The target is the bacterial UPF0173 metal-dependent hydrolase A2287_00770.

Target sequence: MTVEIKYLGHSAFLIIHNDHSILIDPFLVNSPISVNELNVQDILLTHAHGDHLGDSIEISKEKNATITAIFELANYCSSQGVNANGVNLGGKVPFSWGYAYWLPASHSSSTPEGNYGGSPASILLNIKGVSIYHAGDTGLHYDLKMIGEVYKPDIALLPIGSYYTMGINEAVIAAKWLGSSKVIPIHYNTFPIIQANPEEFKAKIESETKSNCIILKPGELYSV

Starting nanobody (VHH), numbered sequentially along the chain: QVQLQESGGGLVQPGGSLRLSCAASGGTLTASRMSWVRQAPGEGREWVSSIGWYSGRTFYADSVKGRFTIARDNVKNTLYLLMDSLKSDDTAVYYCAKEVFMESIPIVDHWGQGTQVTVSS

Predicted complex (target, then binder):
Amino acid sequence: MTVEIKYLGHSAFLIIHNDHSILIDPFLVNSPISVNELNVQDILLTHAHGDHLGDSIEISKEKNATITAIFELANYCSSQGVNANGVNLGGKVPFSWGYAYWLPASHSSSTPEGNYGGSPASILLNIKGVSIYHAGDTGLHYDLKMIGEVYKPDIALLPIGSYYTMGINEAVIAAKWLGSSKVIPIHYNTFPIIQANPEEFKAKIESETKSNCIILKPGELYSV
Amino acid sequence: QVQLQESGGGLVQPGGSLRLSCAASGGTLTASRMSWVRQAPGEGREWVSSIGWYSGRTFYADSVKGRFTIARDNVKNTLYLLMDSLKSDDTAVYYCAKEVFMESIPIVDHWGQGTQVTVSS
């Protein structure tokens, strides 16, 4: 069976294999997918900012999905009446479909109310032998090189919107360091201040790295 | 897409009270901050009050603090603004707004149509 990677817009993804459905950073504003259409067991959060925490609390309540996040963000979610598991950077976290790591990201993390959200993170998940690296929101930082060397992710989801995160040029360097065979641009063109041309990113990735760039529109999927 | 419809505006004397409602349909308000914003004639829009939809935390502009109360009903998917001790300066069209966050910056995702509040002697 294949692993399907469905882009829901901004930084949101639905990862599907057989009966397993994993939702990442479900900010679904202007997504073609509504909460009612989701069938998910696990919600993974990179950090607490509103455009990543998104609709997680509602989805967790309606679908009985468990949220896993850095400890402070998980506690915030639990205080809202949902099942949440707190984790921290660098540890292997087991799941029924495989495992995940929360890994460093160079950013900040606070809830929409301004409460401390813990360390911002990237997430490496391994589902049935396919490794997918969601960089979260991040600037370029040397742990991306370590992540590439140690974890060797098959697919990397990289922000390119600039201003709050890497822009295209930094993300090309990140892609080179990560060494993934596929990269997917995220966190761009969803707000006026983070505009980027994904075709420019694709051209640079394919000329300057060994990776292929897969540009997904919200609602589209890529099968592995 | 969510749609927002305000109601409850009208004409009231100074010192009076009004209760505004904003009914939301066609979507969800979780992960949002809901706000009341008003616009007096010839003026820009002025933020009045906000509530984190899920948390219930409330915030008020200094000009209305102690006089206005924001509330929400999760079951009816409805936002409220209880306005007491109204002054002529409160005369405006009141809009309900759904805000989402980019990082920690609130951005209005949807506006309602507005409801007129007129405070006149």
């Amino acid at each position: 069976m294949t692993v399907e990677i469905k882009y829901l817009g901004h930084s949101a993804f639905l990862i599907i294999h057989n009966d397993h459905s994993i939702l990442i950073d479900p900010f679904l504003v202007n997504s073609p997918i509504s909460v009612n259409e989701l069938n998910v067991q696990d919600i993974l959060l990179t950090h607490a900012h509103g455009d990543h925490l998104g609709d997680s609390i509602e989805i967790s309540k309606e679908k009985n999905a468990t949220i896993t996040a850095i400890f402070e963000l998980a506690n915030y979610c639990s205080s809202q009446g949902v099942n949440a598991n707190g984790v921290n950077l660098g540890g292997k976290v087991p799941f029924s479909w495989g495992y995940a790591y929360w890994l460093p990201a160079s950013h900040s993390s606070s809830t929409p109310e301004g409460n401390y959200g813990g360390s911002p993170a990237s997430i490496l998940l391994n589902i049935k032998g396919v490794s997918i690296y969601h960089a979260g929101d991040t600037g370029l930082h040397y742990d991306l090189k370590m992540i590439g060397e140690v974890y060797k992710p098959d697919i990397a989801l990289l922000p390119i919107g600039s201003y709050y995160t890497m822009g295209i040029n930094e993300a090309v360097i990140a892609a080179k360091w990560l060494g993934s065979s596929k990269v997917i641009p995220i966190h761009y063109n969803t707000f006026p201040i983070i505009q980027a041309n994904p075709e420019e990113f694709k051209a640079k990735i394919e000329s300057e790295t060994k990776s292929n760039c897969i540009i997904l529109k919200p609602g589209e999927l890529y099968s592995v | 897409q969510v749609q927002l419809q305000e109601s409850g505006g009208g004409l009231v004397q100074p010192g009076g009270s009004l209760r505004l409602s904003c009914a939301a349909s066609g979507g969800t308000l979780t992960a949002s901050r809901m706000s009341w914003v008003r616009q007096a004639p010839g003026e820009g829009r002025e933020w009045v009050s906000s509530i984190g939809w899920y948390s219930g935390r409330t915030f008020y502009a200094d000009s209305v603090k102690g006089r206005f109360t924001i509330a929400r009903d999760n079951v009816k998917n409805t936002l409220y603004l209880l306005m007491d001790s109204l002054k002529s300066d409160d005369t405006a069209v009141y809009y309900c707004a759904k805000e989402v966050f980019m990082e920690s910056i609130p951005i209005v995702d949807h506006w309602g149509q507005g409801t007129q509040v007129t405070v006149s002697s």

None of these binders has been made or assayed; their structures and the effects on binding are all predictions.

The first variant, Y54→K in CDR2, is expected to reduce affinity relative to the starting design, which serves as the reference. Binder Y54 lies against target I57, K61 and Q80, with hydrogen bonds to K61 and the backbone of Q80. The lysine variant cannot be placed reliably on the target, so its contacts are unknown. Losing the ring while bringing a positive charge near target K61 is a plausible cause.

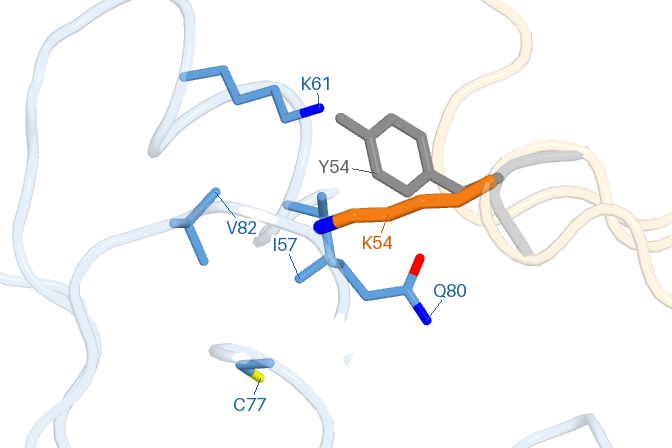
Y54→K laid onto the reference pose near target I57, K61 and Q80, with the old side chain in gray, the new one in orange and target residues in blue. Dashes in these pictures mark polar contacts in a single prediction; the text counts only contacts that most of the models share.

With E103→L in CDR3, predicted affinity is lower. The glutamate hydrogen-bonds to target H49 and H107 and rests against H49 and Y164, while its backbone bonds to target G50 and D51. It also sits close to the like charges of target D51 and D137. No dependable binding mode emerges for leucine, but the result suggests that the histidine bonds are worth more than any relief from repulsion.

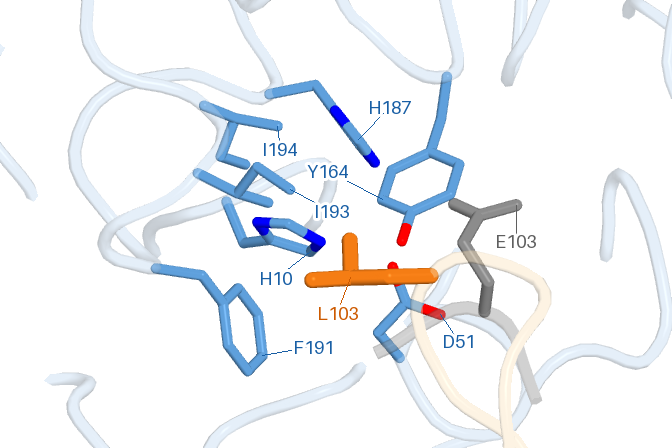
E103→L, shown with target D51, Y164, H187 and F191.

The CDR3 swap F101→K is expected to reduce affinity sharply. Binder F101 presses against target G50 and P112 and shares a main-chain hydrogen bond with target D51. The variant's position on the target is uncertain. Glycine and proline offer a surface well suited to a flat ring, and a flexible, charged lysine probably covers it poorly.

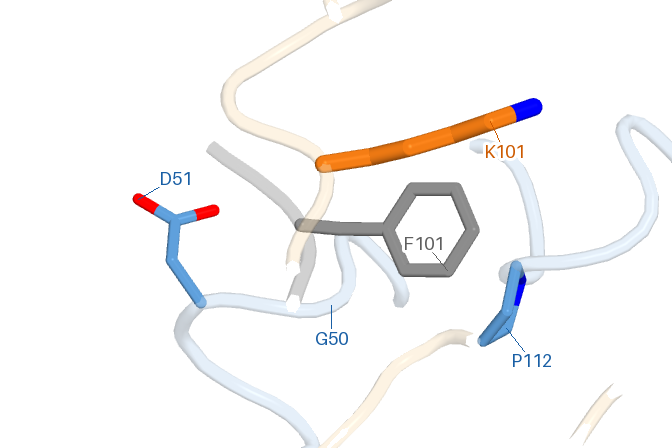
F101→K beside target G50, D51 and P112.

Predicted affinity is much lower for S104→G, also in CDR3. The reference serine forms a hydrogen bond with target S110, and the glycine variant yields no trustworthy model of the complex. Glycine both removes the hydroxyl and frees the backbone, so a lost bond and a looser loop could each contribute.

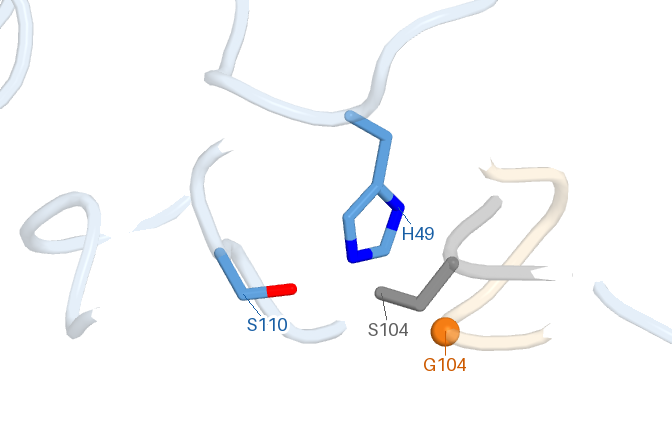
S104→G with target H49 and S110.

At the same position, S104→Y lowers predicted affinity, though by less than glycine does. Its contacts are likewise unresolved. Tyrosine retains a hydroxyl but holds it much farther from the backbone, probably too far to reproduce the bond to target S110. Together, the two swaps suggest a preference for a small polar side chain, and S104 stays.

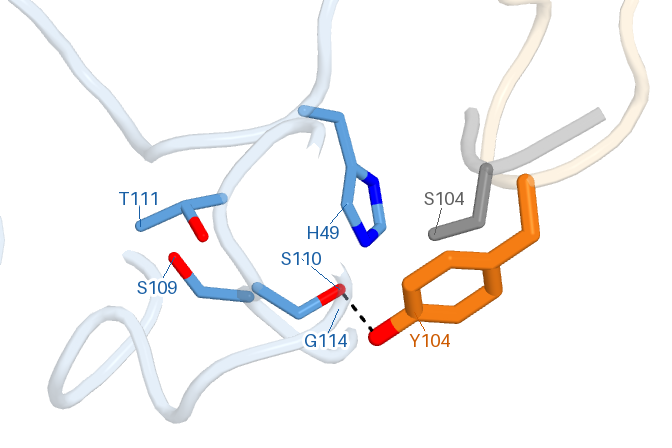
S104→Y among target H49, S109, S110 and T111.

In CDR1, T30→E is expected to reduce affinity greatly. Binder T30 touches target E58 and hydrogen-bonds to it. Although the variant has no well-defined bound arrangement, the chemistry offers a likely reason: a hydrogen-bond donor gives way to a carboxylate beside the acidic target residues D55 and E58.

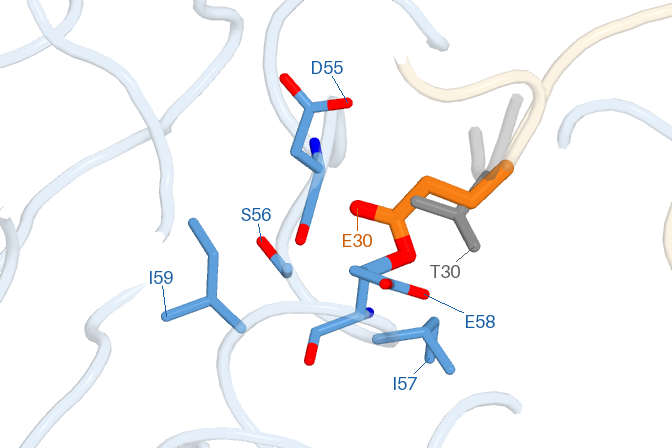
T30→E next to target D55, I57 and E58.

The variant E103→T has far lower predicted affinity than the reference. Where it would sit on the target is unclear, but threonine is probably too short to reach target H49 and H107 as glutamate does. Neither a nonpolar side chain nor a small polar one has replaced E103 without cost, which points to a need for its reach and its carboxylate.

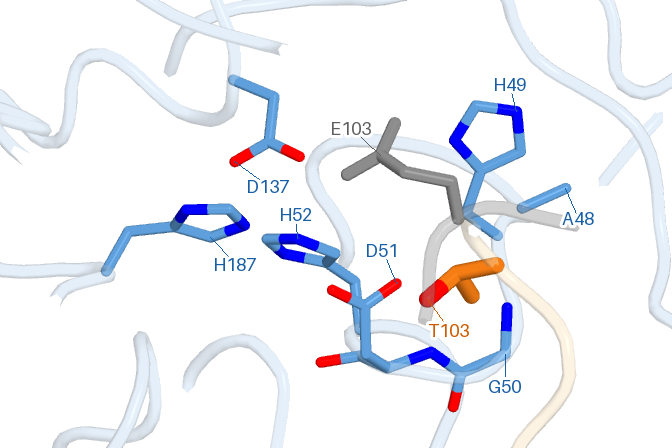
E103→T superposed on the reference pose, with target H49, G50, D51 and D137.

Swapping S55→R in CDR2 is expected to reduce affinity. Binder S55 hydrogen-bonds to target E113. Arginine could in principle form a salt bridge with that glutamate, but the modelled complex is too uncertain to show one. The long side chain may simply not fit a spacing that suits serine, despite its complementary charge.

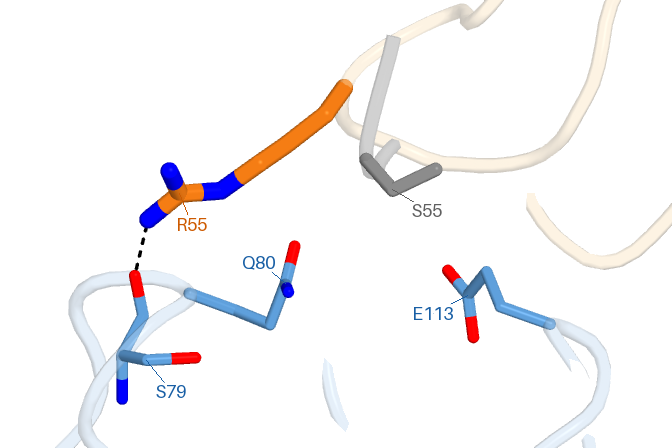
S55→R with target S79, Q80 and E113.

For M102→W in CDR3, predicted affinity is much lower. The methionine lies in a hydrophobic patch formed by target Y164, F191 and I194, whereas the tryptophan variant finds no convincing placement. Tryptophan is also hydrophobic, so its bulk and rigidity are the likelier problem.

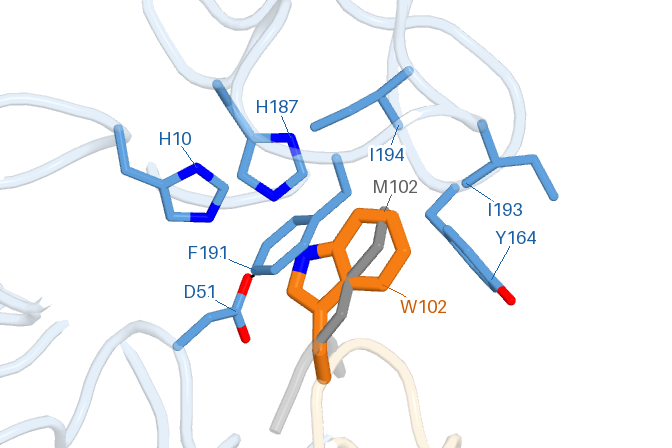
M102→W amid target Y164, H187, F191, I193 and I194.

The CDR2 swap R57→Y leaves predicted affinity about the same. Binder R57 only grazes target E113, while tyrosine rests against it more fully. Trading the positive charge for this extra packing makes little net difference, as might be expected at the edge of an interface. The reference keeps R57.

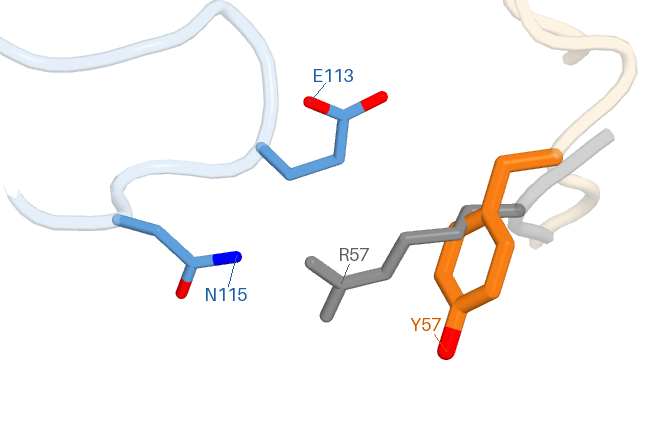
R57→Y near target E113 and N115.

Y54→N is expected to reduce affinity. Asparagine can form hydrogen bonds, but it lacks the length and broad face that tyrosine presents to target I57, K61 and Q80. No contacts can be assigned to the variant with confidence. Since this neutral replacement loses ground just as lysine does, the missing ring is a better shared explanation than charge alone.

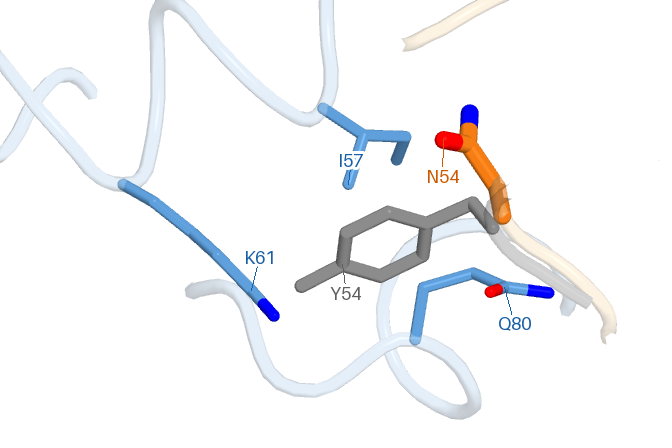
Y54→N overlaid on the reference pose, with target I57, K61 and Q80.

With T28→N in CDR1, predicted affinity is essentially unchanged. Threonine hydrogen-bonds to target E58, and asparagine bonds to target D55 instead. One acidic partner appears to serve about as well as the other. The swap is not carried forward, and the starting design remains the reference.

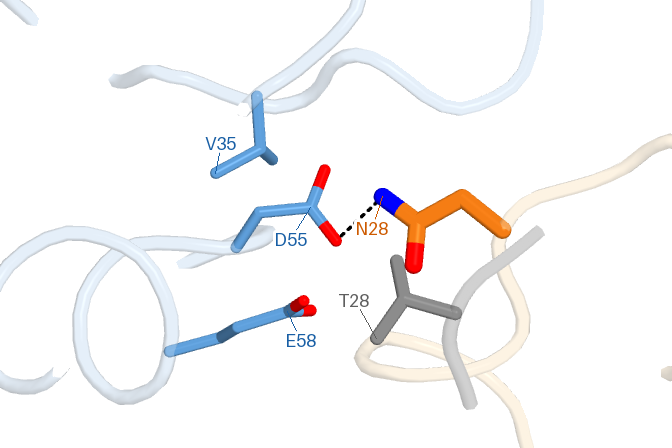
T28→N with target V35, D55 and E58.

G52→I in CDR2 is expected to enhance affinity. Binder G52 makes no consistent contact with the target, whereas isoleucine reaches target P112 and E113. Elsewhere, binder Y54 gains contact with target Y76, and binder M102 loses contact with target I194. The benefit probably comes from filling empty space with a nonpolar side chain against the proline ring. This variant becomes the reference.

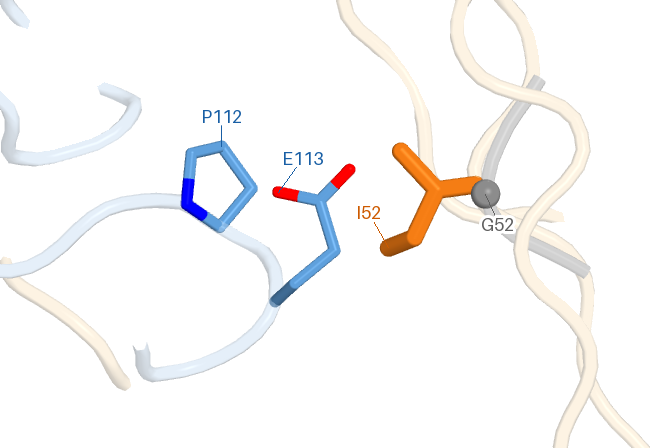
G52→I beside target P112 and E113.

On that background, T30→S gives higher predicted affinity. Serine preserves threonine's packing and hydrogen bond with target E58 and adds a hydrogen bond to target D55. The backbone of neighbouring binder A31 now bonds to D55 as well. Removing the methyl group may let CDR1 settle closer to this acidic helix, consistent with a site that favors a small donor over glutamate. S30 joins I52 in the reference.

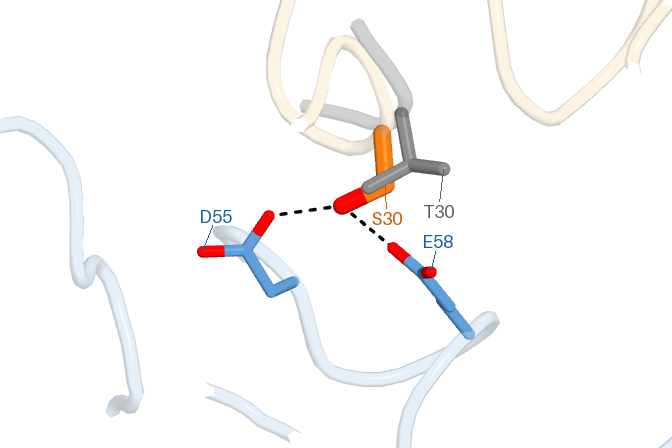
T30→S with target D55 and E58.

The swap M102→L is expected to enhance affinity. In the current reference, methionine contacts target Y164, F191 and I193. Leucine keeps Y164 and F191 but not I193, while binder I105 gains a contact with target Y164. The contacts alone do not clearly explain the gain; a compact, less flexible side chain may seat CDR3 better, in keeping with the poor result for tryptophan. L102 is retained alongside S30 and I52.

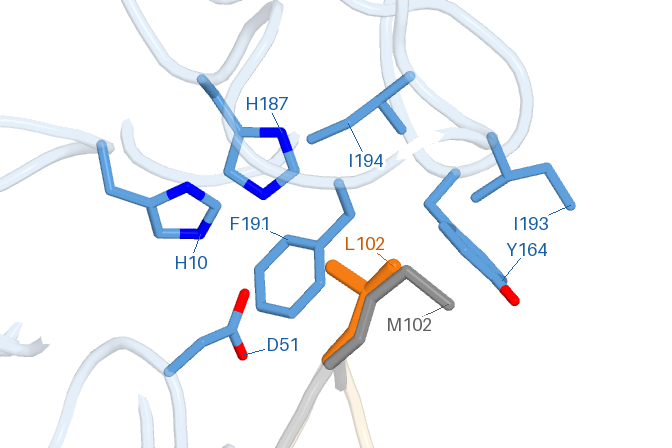
M102→L among target Y164, F191, I193 and I194.

With A31→V in CDR1, predicted affinity is far lower. Binder A31 sits against target G54, and its backbone hydrogen-bonds to target D55. Valine touches both residues but loses that bond. In CDR2, binder I52 regains a contact with target E113 that the current reference lacks, and binder Y54 loses one with target P112. The branched side chain probably holds CDR1 away from the helix, and the reference keeps alanine.

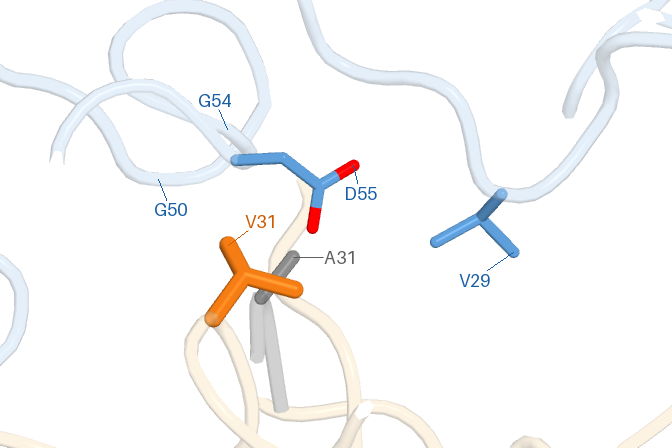
A31→V near target V29, G50, G54 and D55.

L102→F is expected to reduce affinity. Phenylalanine retains leucine's contacts with target Y164 and F191 and extends to H187, I193 and I194. However, binder I105 no longer meets target Y164, and binder Y54 parts from target P112. The ring seems to gain local packing at the expense of fit elsewhere, which agrees with the cost of tryptophan at this position. The swap is not kept.

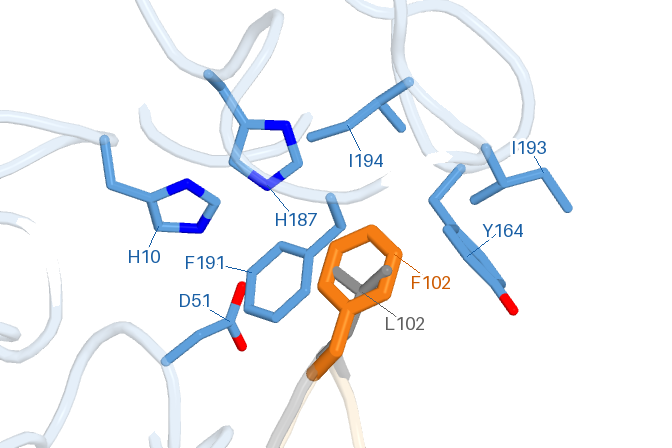
L102→F with target Y164, H187, F191, I193 and I194.

The best design in the series combines T30→S, G52→I and M102→L. Its predicted affinity is much higher than that of the starting design, and its interface is modelled with confidence.

Final sequence: QVQLQESGGGLVQPGGSLRLSCAASGGTLSASRMSWVRQAPGEGREWVSSIIWYSGRTFYADSVKGRFTIARDNVKNTLYLLMDSLKSDDTAVYYCAKEVFLESIPIVDHWGQGTQVTVSS

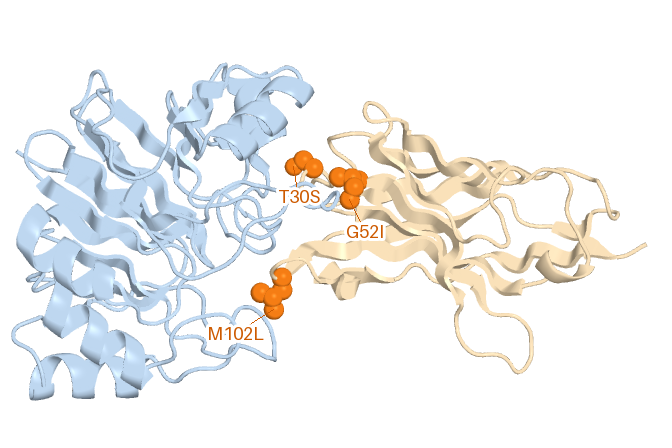
The whole final complex, with the target in pale blue, the binder in pale orange and the changed side chains S30, I52 and L102 as orange spheres.

The predictions favor a binder whose CDR3 pairs hydrophobic packing with closely placed polar groups. Binder F101 supplies a ring against target G50 and P112, binder E103 a carboxylate for target H49 and H107, and binder S104 a short hydroxyl for target S110. Position 102 does best with a medium-sized aliphatic side chain against target Y164 and F191. Binder V100, I105 and I107 extend the packing over target F27, V29, Y164 and F191, although no variant tests them.

In CDR1, the predictions favor small residues facing target G54, D55 and E58: serine at 30 and alanine at 31. In CDR2, they favor isoleucine at 52 against target P112, serine at 55 for target E113, and tyrosine at 54, which in the final model lies against target I57, Y76, Q80 and P112 and hydrogen-bonds to Y76. Binder positions 28 and 57 each tolerate the one alternative tried.

The changes to avoid, on these predictions, are an acid at binder position 30, extra bulk at 31, arginine at 55, an aromatic ring at 102, loss of the rings at 54 and 101, and replacement of E103 or S104. A larger side chain helps where there appears to be room to fill, but touching more target residues does not by itself raise predicted affinity.